The target is a helix-turn-helix protein from Fibrobacteraceae, possibly a single domain of it.

Target sequence: MKTLDSFGSYISEKRRERGLSLRRFAELIGKAPSYVCDIEKGKKNPVEKDFLEKIANVLNLLENEKNKLFDLSANARRDVAPTDLTEYIKATPLAAIALRSAKSSKITDEQWRKIIDIIQKVK

Starting nanobody, numbered sequentially rather than by an antibody scheme: QVQLQESGGGLVQAGGSLRLSCAASRSLPDNALVNWYRQPPGMQRELVATIFRDDITNYADSVKGRFTISRDRARNTVYLQMNSLKPEDTGVYYCNAREYGRDSPDPSDYWGQGTQVTVSS

A model of the two together, with the target as the first chain:
């Protein structure tokens, strides 16, 4: 049976792919093994940006995998947007204005794709 | 401690191919990772591809289907085959080996010197 992605199952999958024991992974992220066990079982759902970035670094995640980690953390809490995005919006007043304008203008998926293309070309 | 040496970079026209090599000075532990990163002009270094134990591989979305990472364990060498190259693939490509160790509080990262890839339009 394919499992639905959860924050805990995603971390467990990535940890095992890297050949890391639960105990060794806990050491690398500066936590007790019981804490990691609780995360993997879904009993703890951390949302703090610096901690999630530490996890992503230790697990050697690609950018899209890091984004998914942040998304899964936020989804476990229902009322929390991904922490990396909320901090970006707080630090970037023009981003908040743009998002509110997009919301009130009811920007379509096609229009969003064009905007994404513009942003990606800045890279 | 391990030393990494990249080679195979150069100038190529869009649509062309290059094969990068990363030679390690010794064999790596079984769970060590070998990464290719790239640094486009004026931008931050970004992870492009990883090869794991058992030759499991992972790729950034921007290179999936065009780049292939592989390994020759007998030569302690990891390769990055880059096909269908685009101008946005231009940058310095770095090989990185990550060792998790047994007791260290952090993973150990070893970096090569980098090799320049330039893709002209």
């Amino acid at each position: 049976m394919k499992t639905l992605d959860s924050f805990g199952s995603y971390i467990s999958e990535k940890r095992r792919e890297r050949g890391l024991s639960l105990r060794r992974f806990a050491e690398l992220i500066g936590k007790a093994p019981s804490y990691v066990c609780d995360i993997e079982k879904g009993k703890k759902n951390p949302v703090e940006k610096d901690f999630l970035e530490k996890i992503a670094n230790v697990l050697n995640l690609l950018e899209n995998e890091k984004n998914k980690l942040f998304d899964l953390s936020a989804n476990a809490r229902r009322d929390v947007a991904p922490t990396d995005l909320t901090e970006y919006i707080k630090a970037t007043p023009l981003a908040a204005i743009a998002l509110r304008s997009a919301k009130s203008s009811k920007i379509t998926d096609e229009q969003w794709r064009k905007i994404i293309d513009i942003i990606q070309k800045v890279k | 401690q391990v030393q990494l040496q990249e080679s195979g970079g150069g100038l190529v026209q869009a649509g062309g191919s290059l094969r990068l090599s990363c030679a390690a000075s010794r064999s790596l532990p079984d769970n060590a990772l070998v990464n290719w990163y790239r640094q486009p002009p004026g931008m931050q270094r970004e992870l492009v591809a990883t090869i794991f134990r058992d030759d499991i591989t992972n790729y950034a979305d921007s290179v999936k289907g065009r780049f292939t990472i592989s390994r020759d364990r007998a030569r302690n060498t990891v390769y990055l085959q880059m096909n269908s190259l685009k101008p946005e693939d231009t940058g310095v490509y770095y090989c990185n080996a990550r060792e998790y160790g047994r007791d260290s509080p952090d993973p150990s990262d070893y970096w090569g010197q980098g090799t320049q890839v330039t893709v002209s339009s």

All structures and effects on binding below are computed, not measured, and reflect how a structure prediction model scores the interface.

## Round 1: Arg98

Arg98→Ser ranks far worse than the starting design, which remains the baseline. In CDR3, Arg98 hydrogen-bonds to the backbone of the target's Asn57. Serine is probably too short to reach it, and the model can no longer place the nanobody reliably.

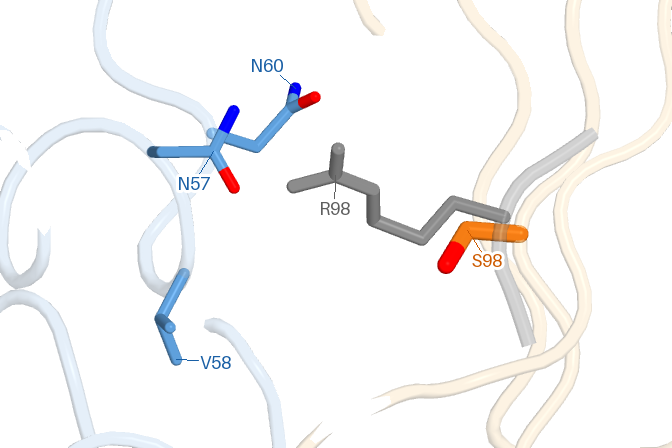
Arg98→Ser overlaid on the baseline pose near Asn57, Val58 and Asn60, with the old side chain gray, the new one orange and target residues blue. Throughout, dashed lines are the polar contacts of just the one model drawn; some don't hold up in repeat predictions, and the text doesn't count them.

## Round 2: Leu33, Arg53 and Asn58

With Leu33→Arg + Arg53→Pro + Asn58→Ser, the modelled interface deteriorates sharply. Leu33 in CDR1 rests against the target's Arg18 and Asn60, so an arginine here may meet charge repulsion. In CDR2, Asn58 touches target Leu62 and hydrogen-bonds to Glu65, while Arg53 only grazes the target. The variant's placement is uncertain, and no single mutation can be blamed.

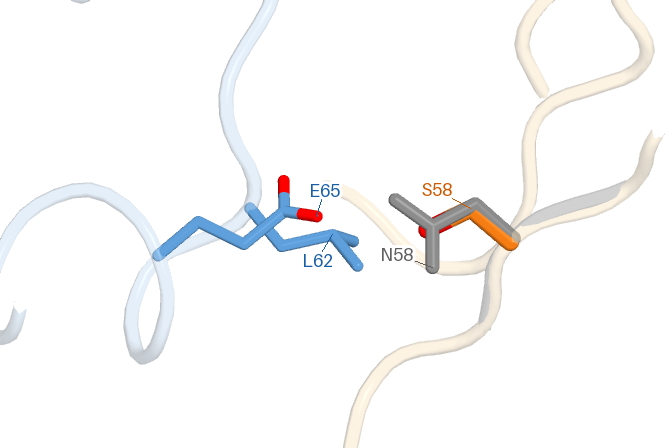
Asn58→Ser overlaid on the baseline pose beside target Leu62 and Glu65.

## Round 3: Asn35, Phe52 and Tyr59

Asn35→Leu + Phe52→Tyr + Tyr59→Met gives a much poorer predicted binder, with no dependable docking. Leucine cannot make the hydrogen bond from Asn35 in CDR1 to target Asn60. Tyrosine adds a hydroxyl where Phe52 in CDR2 lies against target Glu17 and Arg18. Tyr59 only brushes target Leu62, making the other two the more obvious suspects.

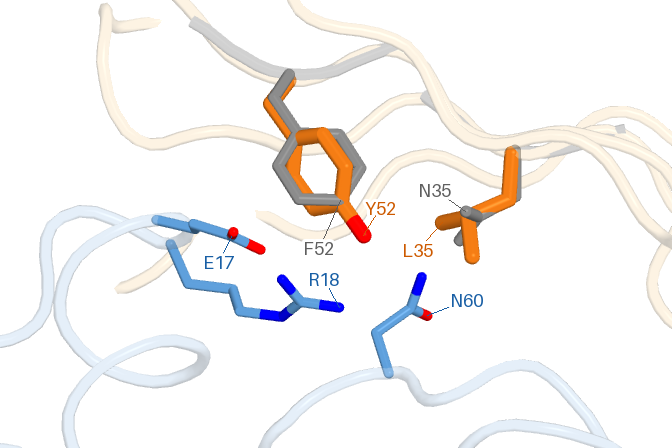
Phe52→Tyr and Asn35→Leu overlaid on the baseline pose, with target Glu17, Arg18 and Asn60.

## Round 4: Asn31, Tyr59 and Gly101

Asn31→Thr + Tyr59→Met + Gly101→Gln is predicted to be strongly deleterious. Asn31 in CDR1 sits against target Gly19, and the backbone of Gly101 in CDR3 hydrogen-bonds to target Arg24. Glycine permits backbone shapes that other residues resist, so glutamine might distort the loop. With three mutations and no trustworthy pose, that remains a guess.

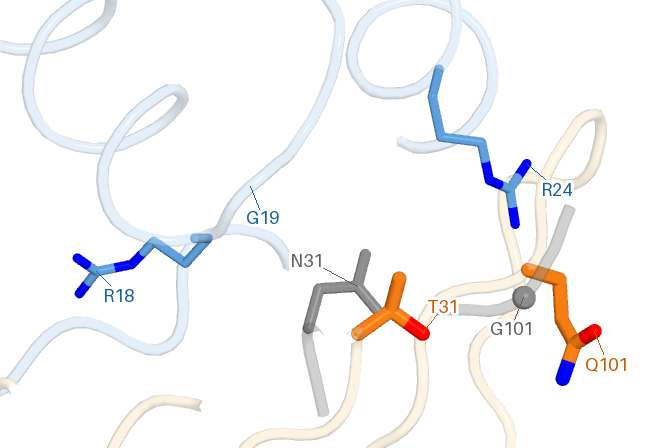
Asn31→Thr and Gly101→Gln overlaid on the baseline pose, with target Arg18, Gly19 and Arg24.

## Round 5: Arg53, Tyr100 and Ser104

Arg53→Tyr + Tyr100→Thr + Ser104→Glu is far inferior by the score, and its docking is unresolved. Tyr100 in CDR3 nestles among the target's Arg18, Leu20, Leu28 and Val58, with its hydroxyl bonded to the Val58 backbone. Its own backbone, like that of Ser104, bonds to target Arg24. Threonine would leave much of the ring's space empty, a plausible but unisolated cause.

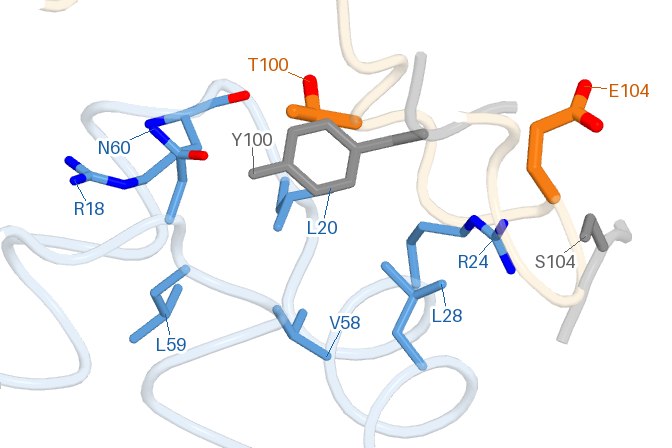
Tyr100→Thr and Ser104→Glu overlaid on the baseline pose, with target Arg18, Leu20, Arg24, Leu28 and Val58.

## Round 6: Pro105

Pro105→Met ranks far below the baseline and leaves the model unsure where the nanobody sits. This CDR3 proline only skims target Glu27 and Leu28, so its contacts do not explain the loss. Its rigid ring may help shape the loop that meets target Arg24.

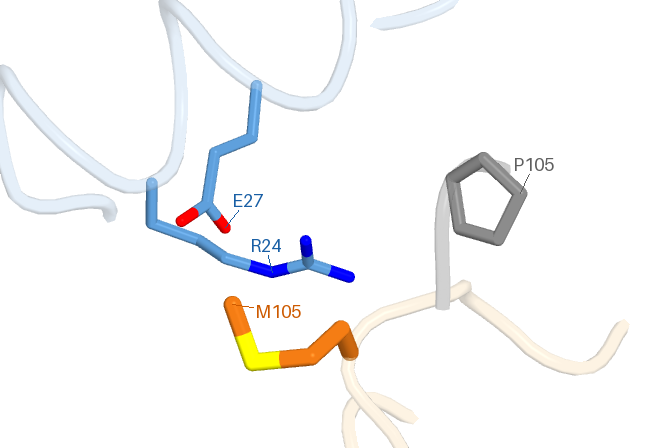
Pro105→Met overlaid on the baseline pose near target Arg24 and Glu27.

## Round 7: Phe52

With Phe52→Leu, the modelled interface improves, and this variant becomes the baseline. Leucine lies against target Glu17 and Arg18 just as phenylalanine does, but the surrounding contacts shift. The nanobody's Ile56 now touches target Glu17, and framework residues Tyr37 and Asp61 hydrogen-bond to target Asn60 and Asn64, respectively. The bonds from Thr50 to target Asn60 and from Asn58 to target Glu65 disappear. The smaller side chain may let the nanobody settle more comfortably against the helix.

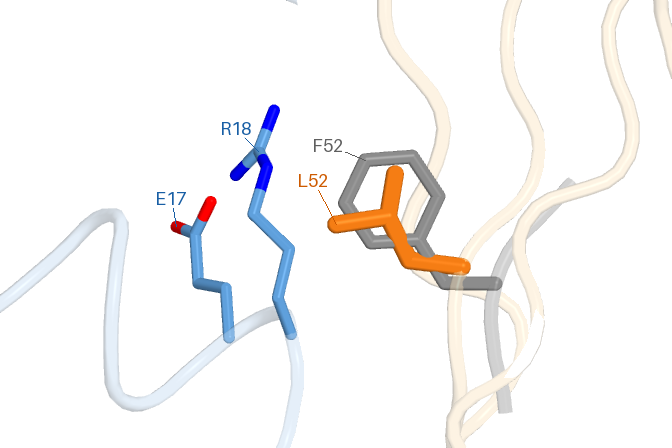
Phe52→Leu beside target Glu17 and Arg18.

## Round 8: Leu33, Arg98 and Ser104

Leu33→Gln + Arg98→Lys + Ser104→Ala is a far poorer predicted binder than the new baseline, with no secure placement. In that baseline, Arg98 bonds to the backbones of target Asn57 and Val58 and leans on Asn60. Lysine keeps the charge but lacks arginine's broad, hydrogen-bonding guanidinium group. Glutamine also makes position 33 polar, and alanine could disturb the loop near target Arg24, so the cause is unsettled.

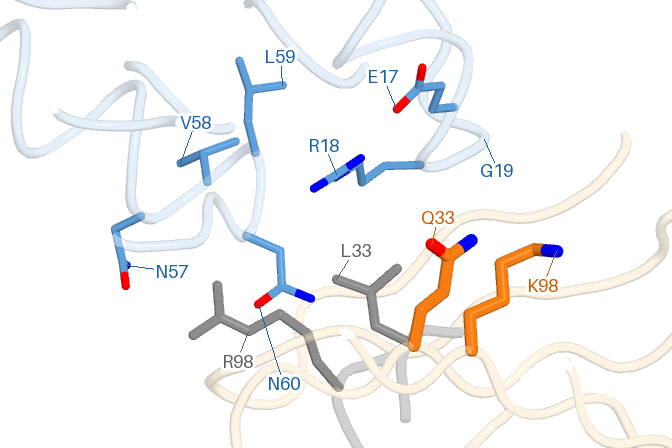
Leu33→Gln and Arg98→Lys, with target Arg18, Asn57, Val58 and Asn60.

## Round 9: Tyr100

Tyr100→Leu is predicted to be severely deleterious, and the model loses track of the binding mode. Leucine is hydrophobic, but it offers neither a flat ring for the space by target Leu20 and Leu28 nor a hydroxyl for the Val58 backbone. Hydrophobicity alone appears insufficient here.

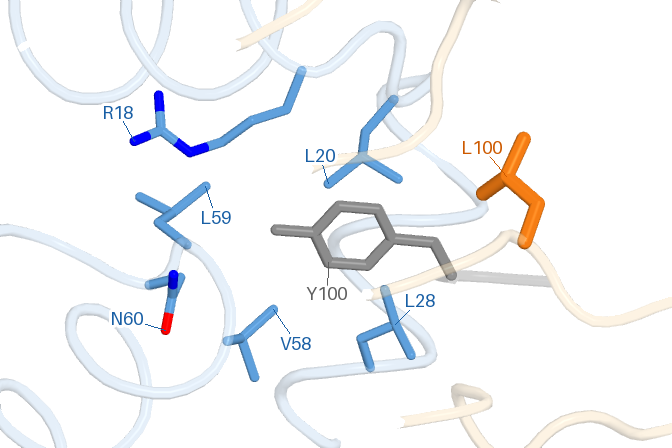
Tyr100→Leu overlaid on the baseline pose among target Arg18, Leu20, Leu28 and Val58.

## Round 10: Asn35

Asn35→Gln ranks much worse and yields no reliable complex. Glutamine carries the same amide that Asn35 uses to bond to target Asn60, but one carbon farther out. That shift may spoil the geometry, since hydrogen bonds depend on distance and angle as well as chemistry.

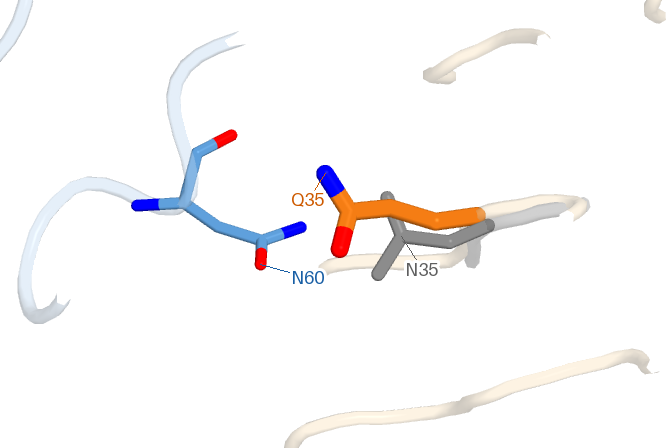
Asn35→Gln overlaid on the baseline pose next to target Asn60.

## Round 11: Asn31

Asn31→Trp is inferior by the score. Asparagine fits against target Gly19, whereas tryptophan only grazes Arg18. The nanobody's Arg53 also loses its contact with target Gly19, and Ile56 loses its contact with target Glu17. The bulky ring seems to nudge CDR2 away without adding useful contact of its own.

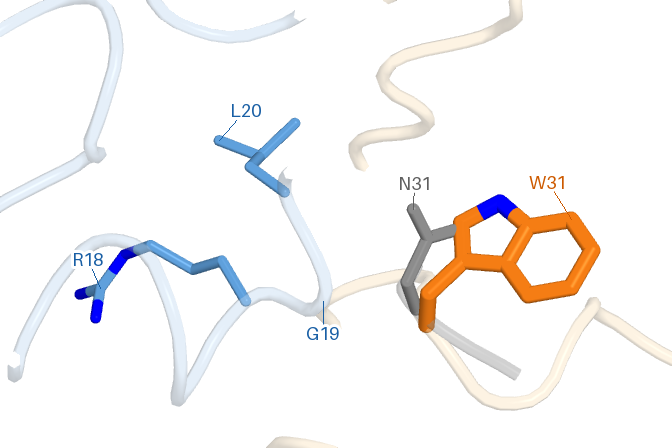
Asn31→Trp near target Arg18, Gly19 and Leu20.

## Round 12: Arg53, Tyr100 and Asp103

The modelled interface deteriorates badly with Arg53→Gly + Tyr100→Phe + Asp103→Arg, and the pose becomes uncertain. Glycine removes a side chain that now bonds to the backbone of target Arg16 and touches Gly19. Phenylalanine keeps the ring at position 100 but drops the hydroxyl. Asp103 in CDR3 has little contact, though an arginine there would sit near the target's positive Arg24. Any of these could contribute.

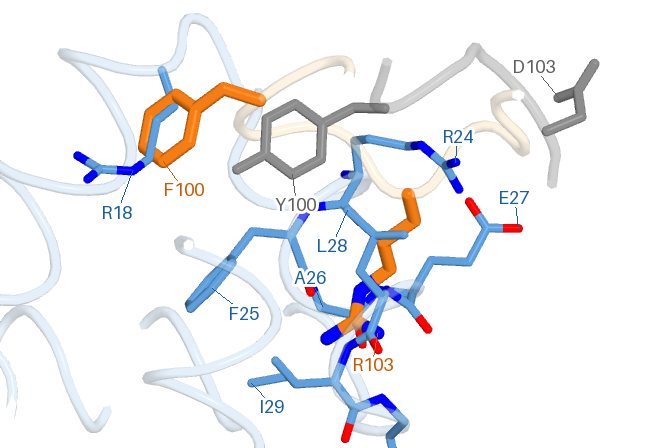
Tyr100→Phe and Asp103→Arg overlaid on the baseline pose, with target Arg18, Arg24, Glu27 and Leu28.

## Round 13: Ile56

Ile56→Val is predicted to be about neutral, and the baseline keeps isoleucine. Ile56 in CDR2 touches target Glu17, while the shorter valine makes no consistent contact. That touch apparently adds little.

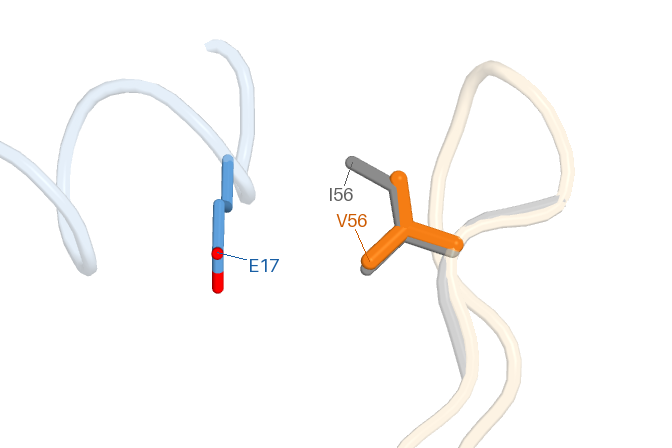
Ile56→Val beside target Glu17.

## Round 14: Asn35, Asn58 and Asp103

Asn35→Tyr + Asn58→Arg + Asp103→Gln is a better predicted binder and becomes the baseline. Arg58 trades asparagine's contact with target Leu62 for salt bridges to Glu13 and Glu17. These glutamates lie a helical turn apart and suit a long, positive side chain, although the target's Lys14 puts a like charge nearby. Tyr35 lies against target Asn60 instead of hydrogen-bonding to it, and Gln103 only brushes target Arg24.

Elsewhere, Thr50 now meets target Leu62, and the backbones of Arg53 and Tyr59 bond to the target's Glu17 backbone and Asn64, respectively. Leu33 loses touch with target Asn60, Leu52 with target Arg18, and Arg53 with target Gly19. The salt bridges are an appealing explanation, but the gain belongs to the three mutations together.

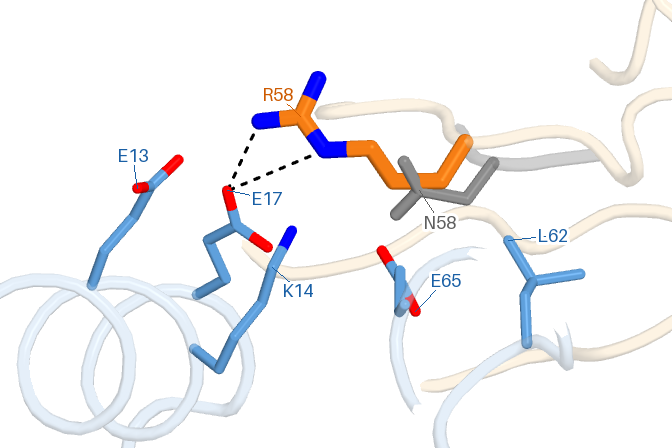
Asn58→Arg with target Glu13, Lys14, Glu17, Leu62 and Glu65.

## Round 15: Tyr35, Arg98 and Arg102

Tyr35→Asn + Arg98→Gln + Arg102→Asp ranks far worse, with no convincing placement. Asn35 is compatible with the earlier baselines, and Arg102 in CDR3 only skims target Arg24 and Glu27. Suspicion therefore falls on the shorter, uncharged Gln98, which may miss the backbones of target Asn57 and Val58, though it is not tested alone.

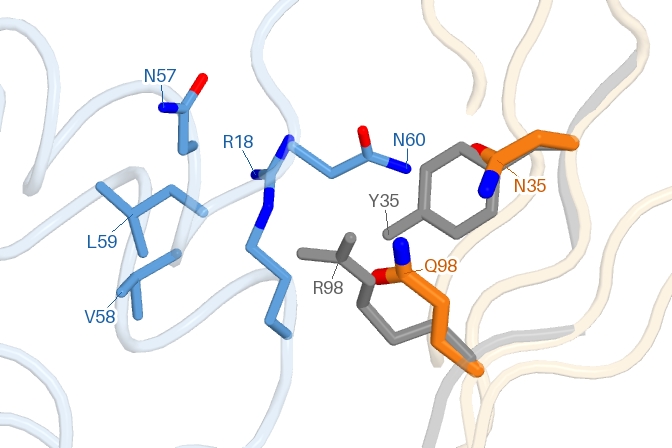
Arg98→Gln and Tyr35→Asn overlaid on the baseline pose, with target Asn57, Val58 and Asn60.

## Round 16: Tyr35, Leu52 and Tyr100

Tyr35→Phe + Leu52→Phe + Tyr100→Phe is markedly inferior by the score and cannot be docked with confidence. It undoes the gain of round 7 and removes two hydroxyls, including the one bonded to the backbone of target Val58. Both variants carrying Phe100 fare poorly, which hints that this bond matters without proving it.

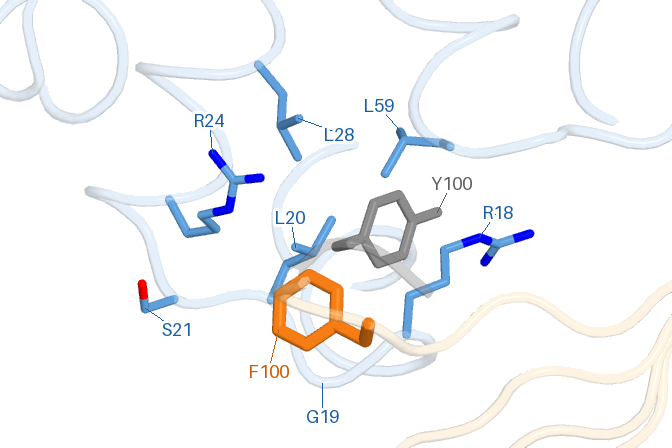
Tyr100→Phe overlaid on the baseline pose, with target Arg18, Leu20, Arg24 and Leu28.

## Round 17: Arg98, Gly101 and Asp106

Arg98→Ile + Gly101→Tyr + Asp106→Ala is predicted to be highly deleterious, leaving the pose undefined. Isoleucine cannot supply arginine's hydrogen bonds, and tyrosine may crowd the loop at target Arg24. Asp106 in CDR3, which forms a salt bridge with target Lys54 in the starting design, has only a glancing contact in this baseline. Its loss seems the least likely cause.

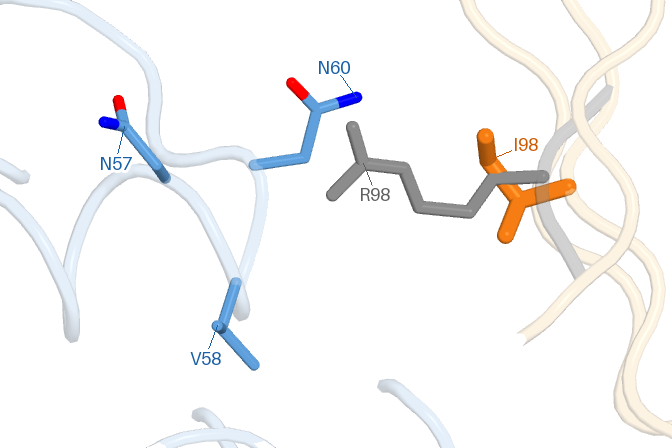
Arg98→Ile overlaid on the baseline pose near target Asn57, Val58 and Asn60.

## Round 18: Leu52

Leu52→Tyr ranks far below the baseline, and the model finds no dependable binding mode. Leu52 rests against target Glu17, where tyrosine's ring and hydroxyl may not fit. The series suggests limited room: leucine ranks above phenylalanine, and both variants with the still larger tyrosine do badly.

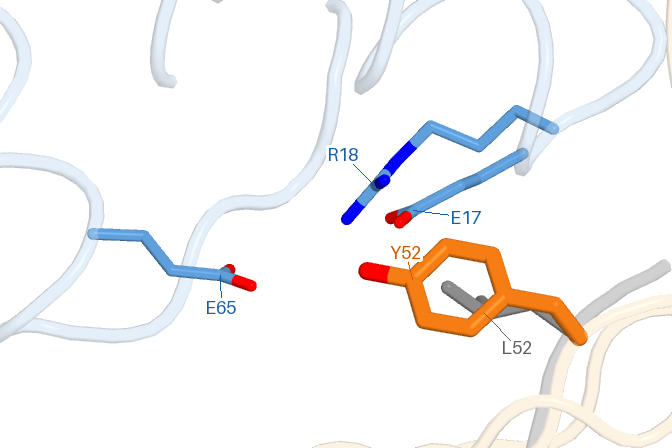
Leu52→Tyr overlaid on the baseline pose, with target Glu17, Arg18 and Glu65.

## What the predictions favor

The best design is that of round 14, carrying Asn35→Tyr + Phe52→Leu + Asn58→Arg + Asp103→Gln. It ranks far better than the start, and its interface is modelled with confidence.

Final sequence: QVQLQESGGGLVQAGGSLRLSCAASRSLPDNALVYWYRQPPGMQRELVATILRDDITRYADSVKGRFTISRDRARNTVYLQMNSLKPEDTGVYYCNAREYGRQSPDPSDYWGQGTQVTVSS

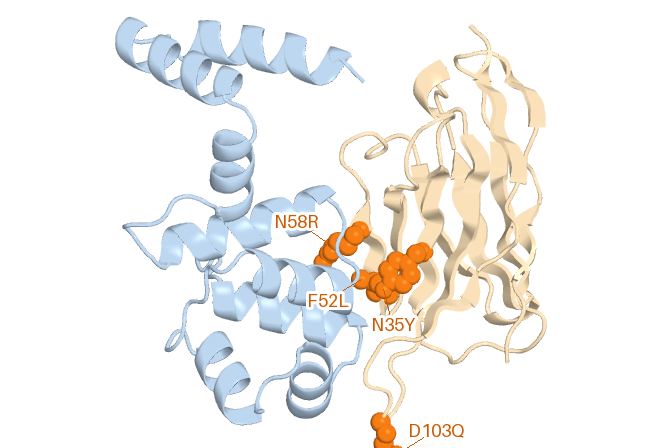
The final complex, with the target pale blue, the nanobody pale orange and side chains that differ from the start as orange spheres.

The predictions favor keeping the core of CDR3. Arg98 supplies a long hydrogen-bond donor for the backbones of target Asn57 and Val58. Tyr100 supplies a ring for the space among target Arg18, Leu20, Leu28 and Val58, plus a hydroxyl for the Val58 backbone. Gly101 and Ser104 present their backbones to target Arg24, perhaps supported by Pro105. Every variant that changes one of these five ranks far worse, although only positions 98, 100 and 105 are tested singly.

Along the target helix bearing Glu13 and Glu17, the model prefers a compact hydrophobic leucine at nanobody position 52, while Leu33 rests on target Arg18. A positive Arg58 facing the glutamates and Tyr35 against target Asn60 are favored as part of a set with Gln103. The nanobody's Tyr37, Leu47, Thr50, Tyr59 and Asp61 complete the contact with target Asn60, Leu62 and Asn64.

The predictions argue against tryptophan at nanobody position 31, glutamine at 35 and tyrosine at 52, and against trimming Arg98 or Tyr100 or replacing Pro105 just because it makes little contact.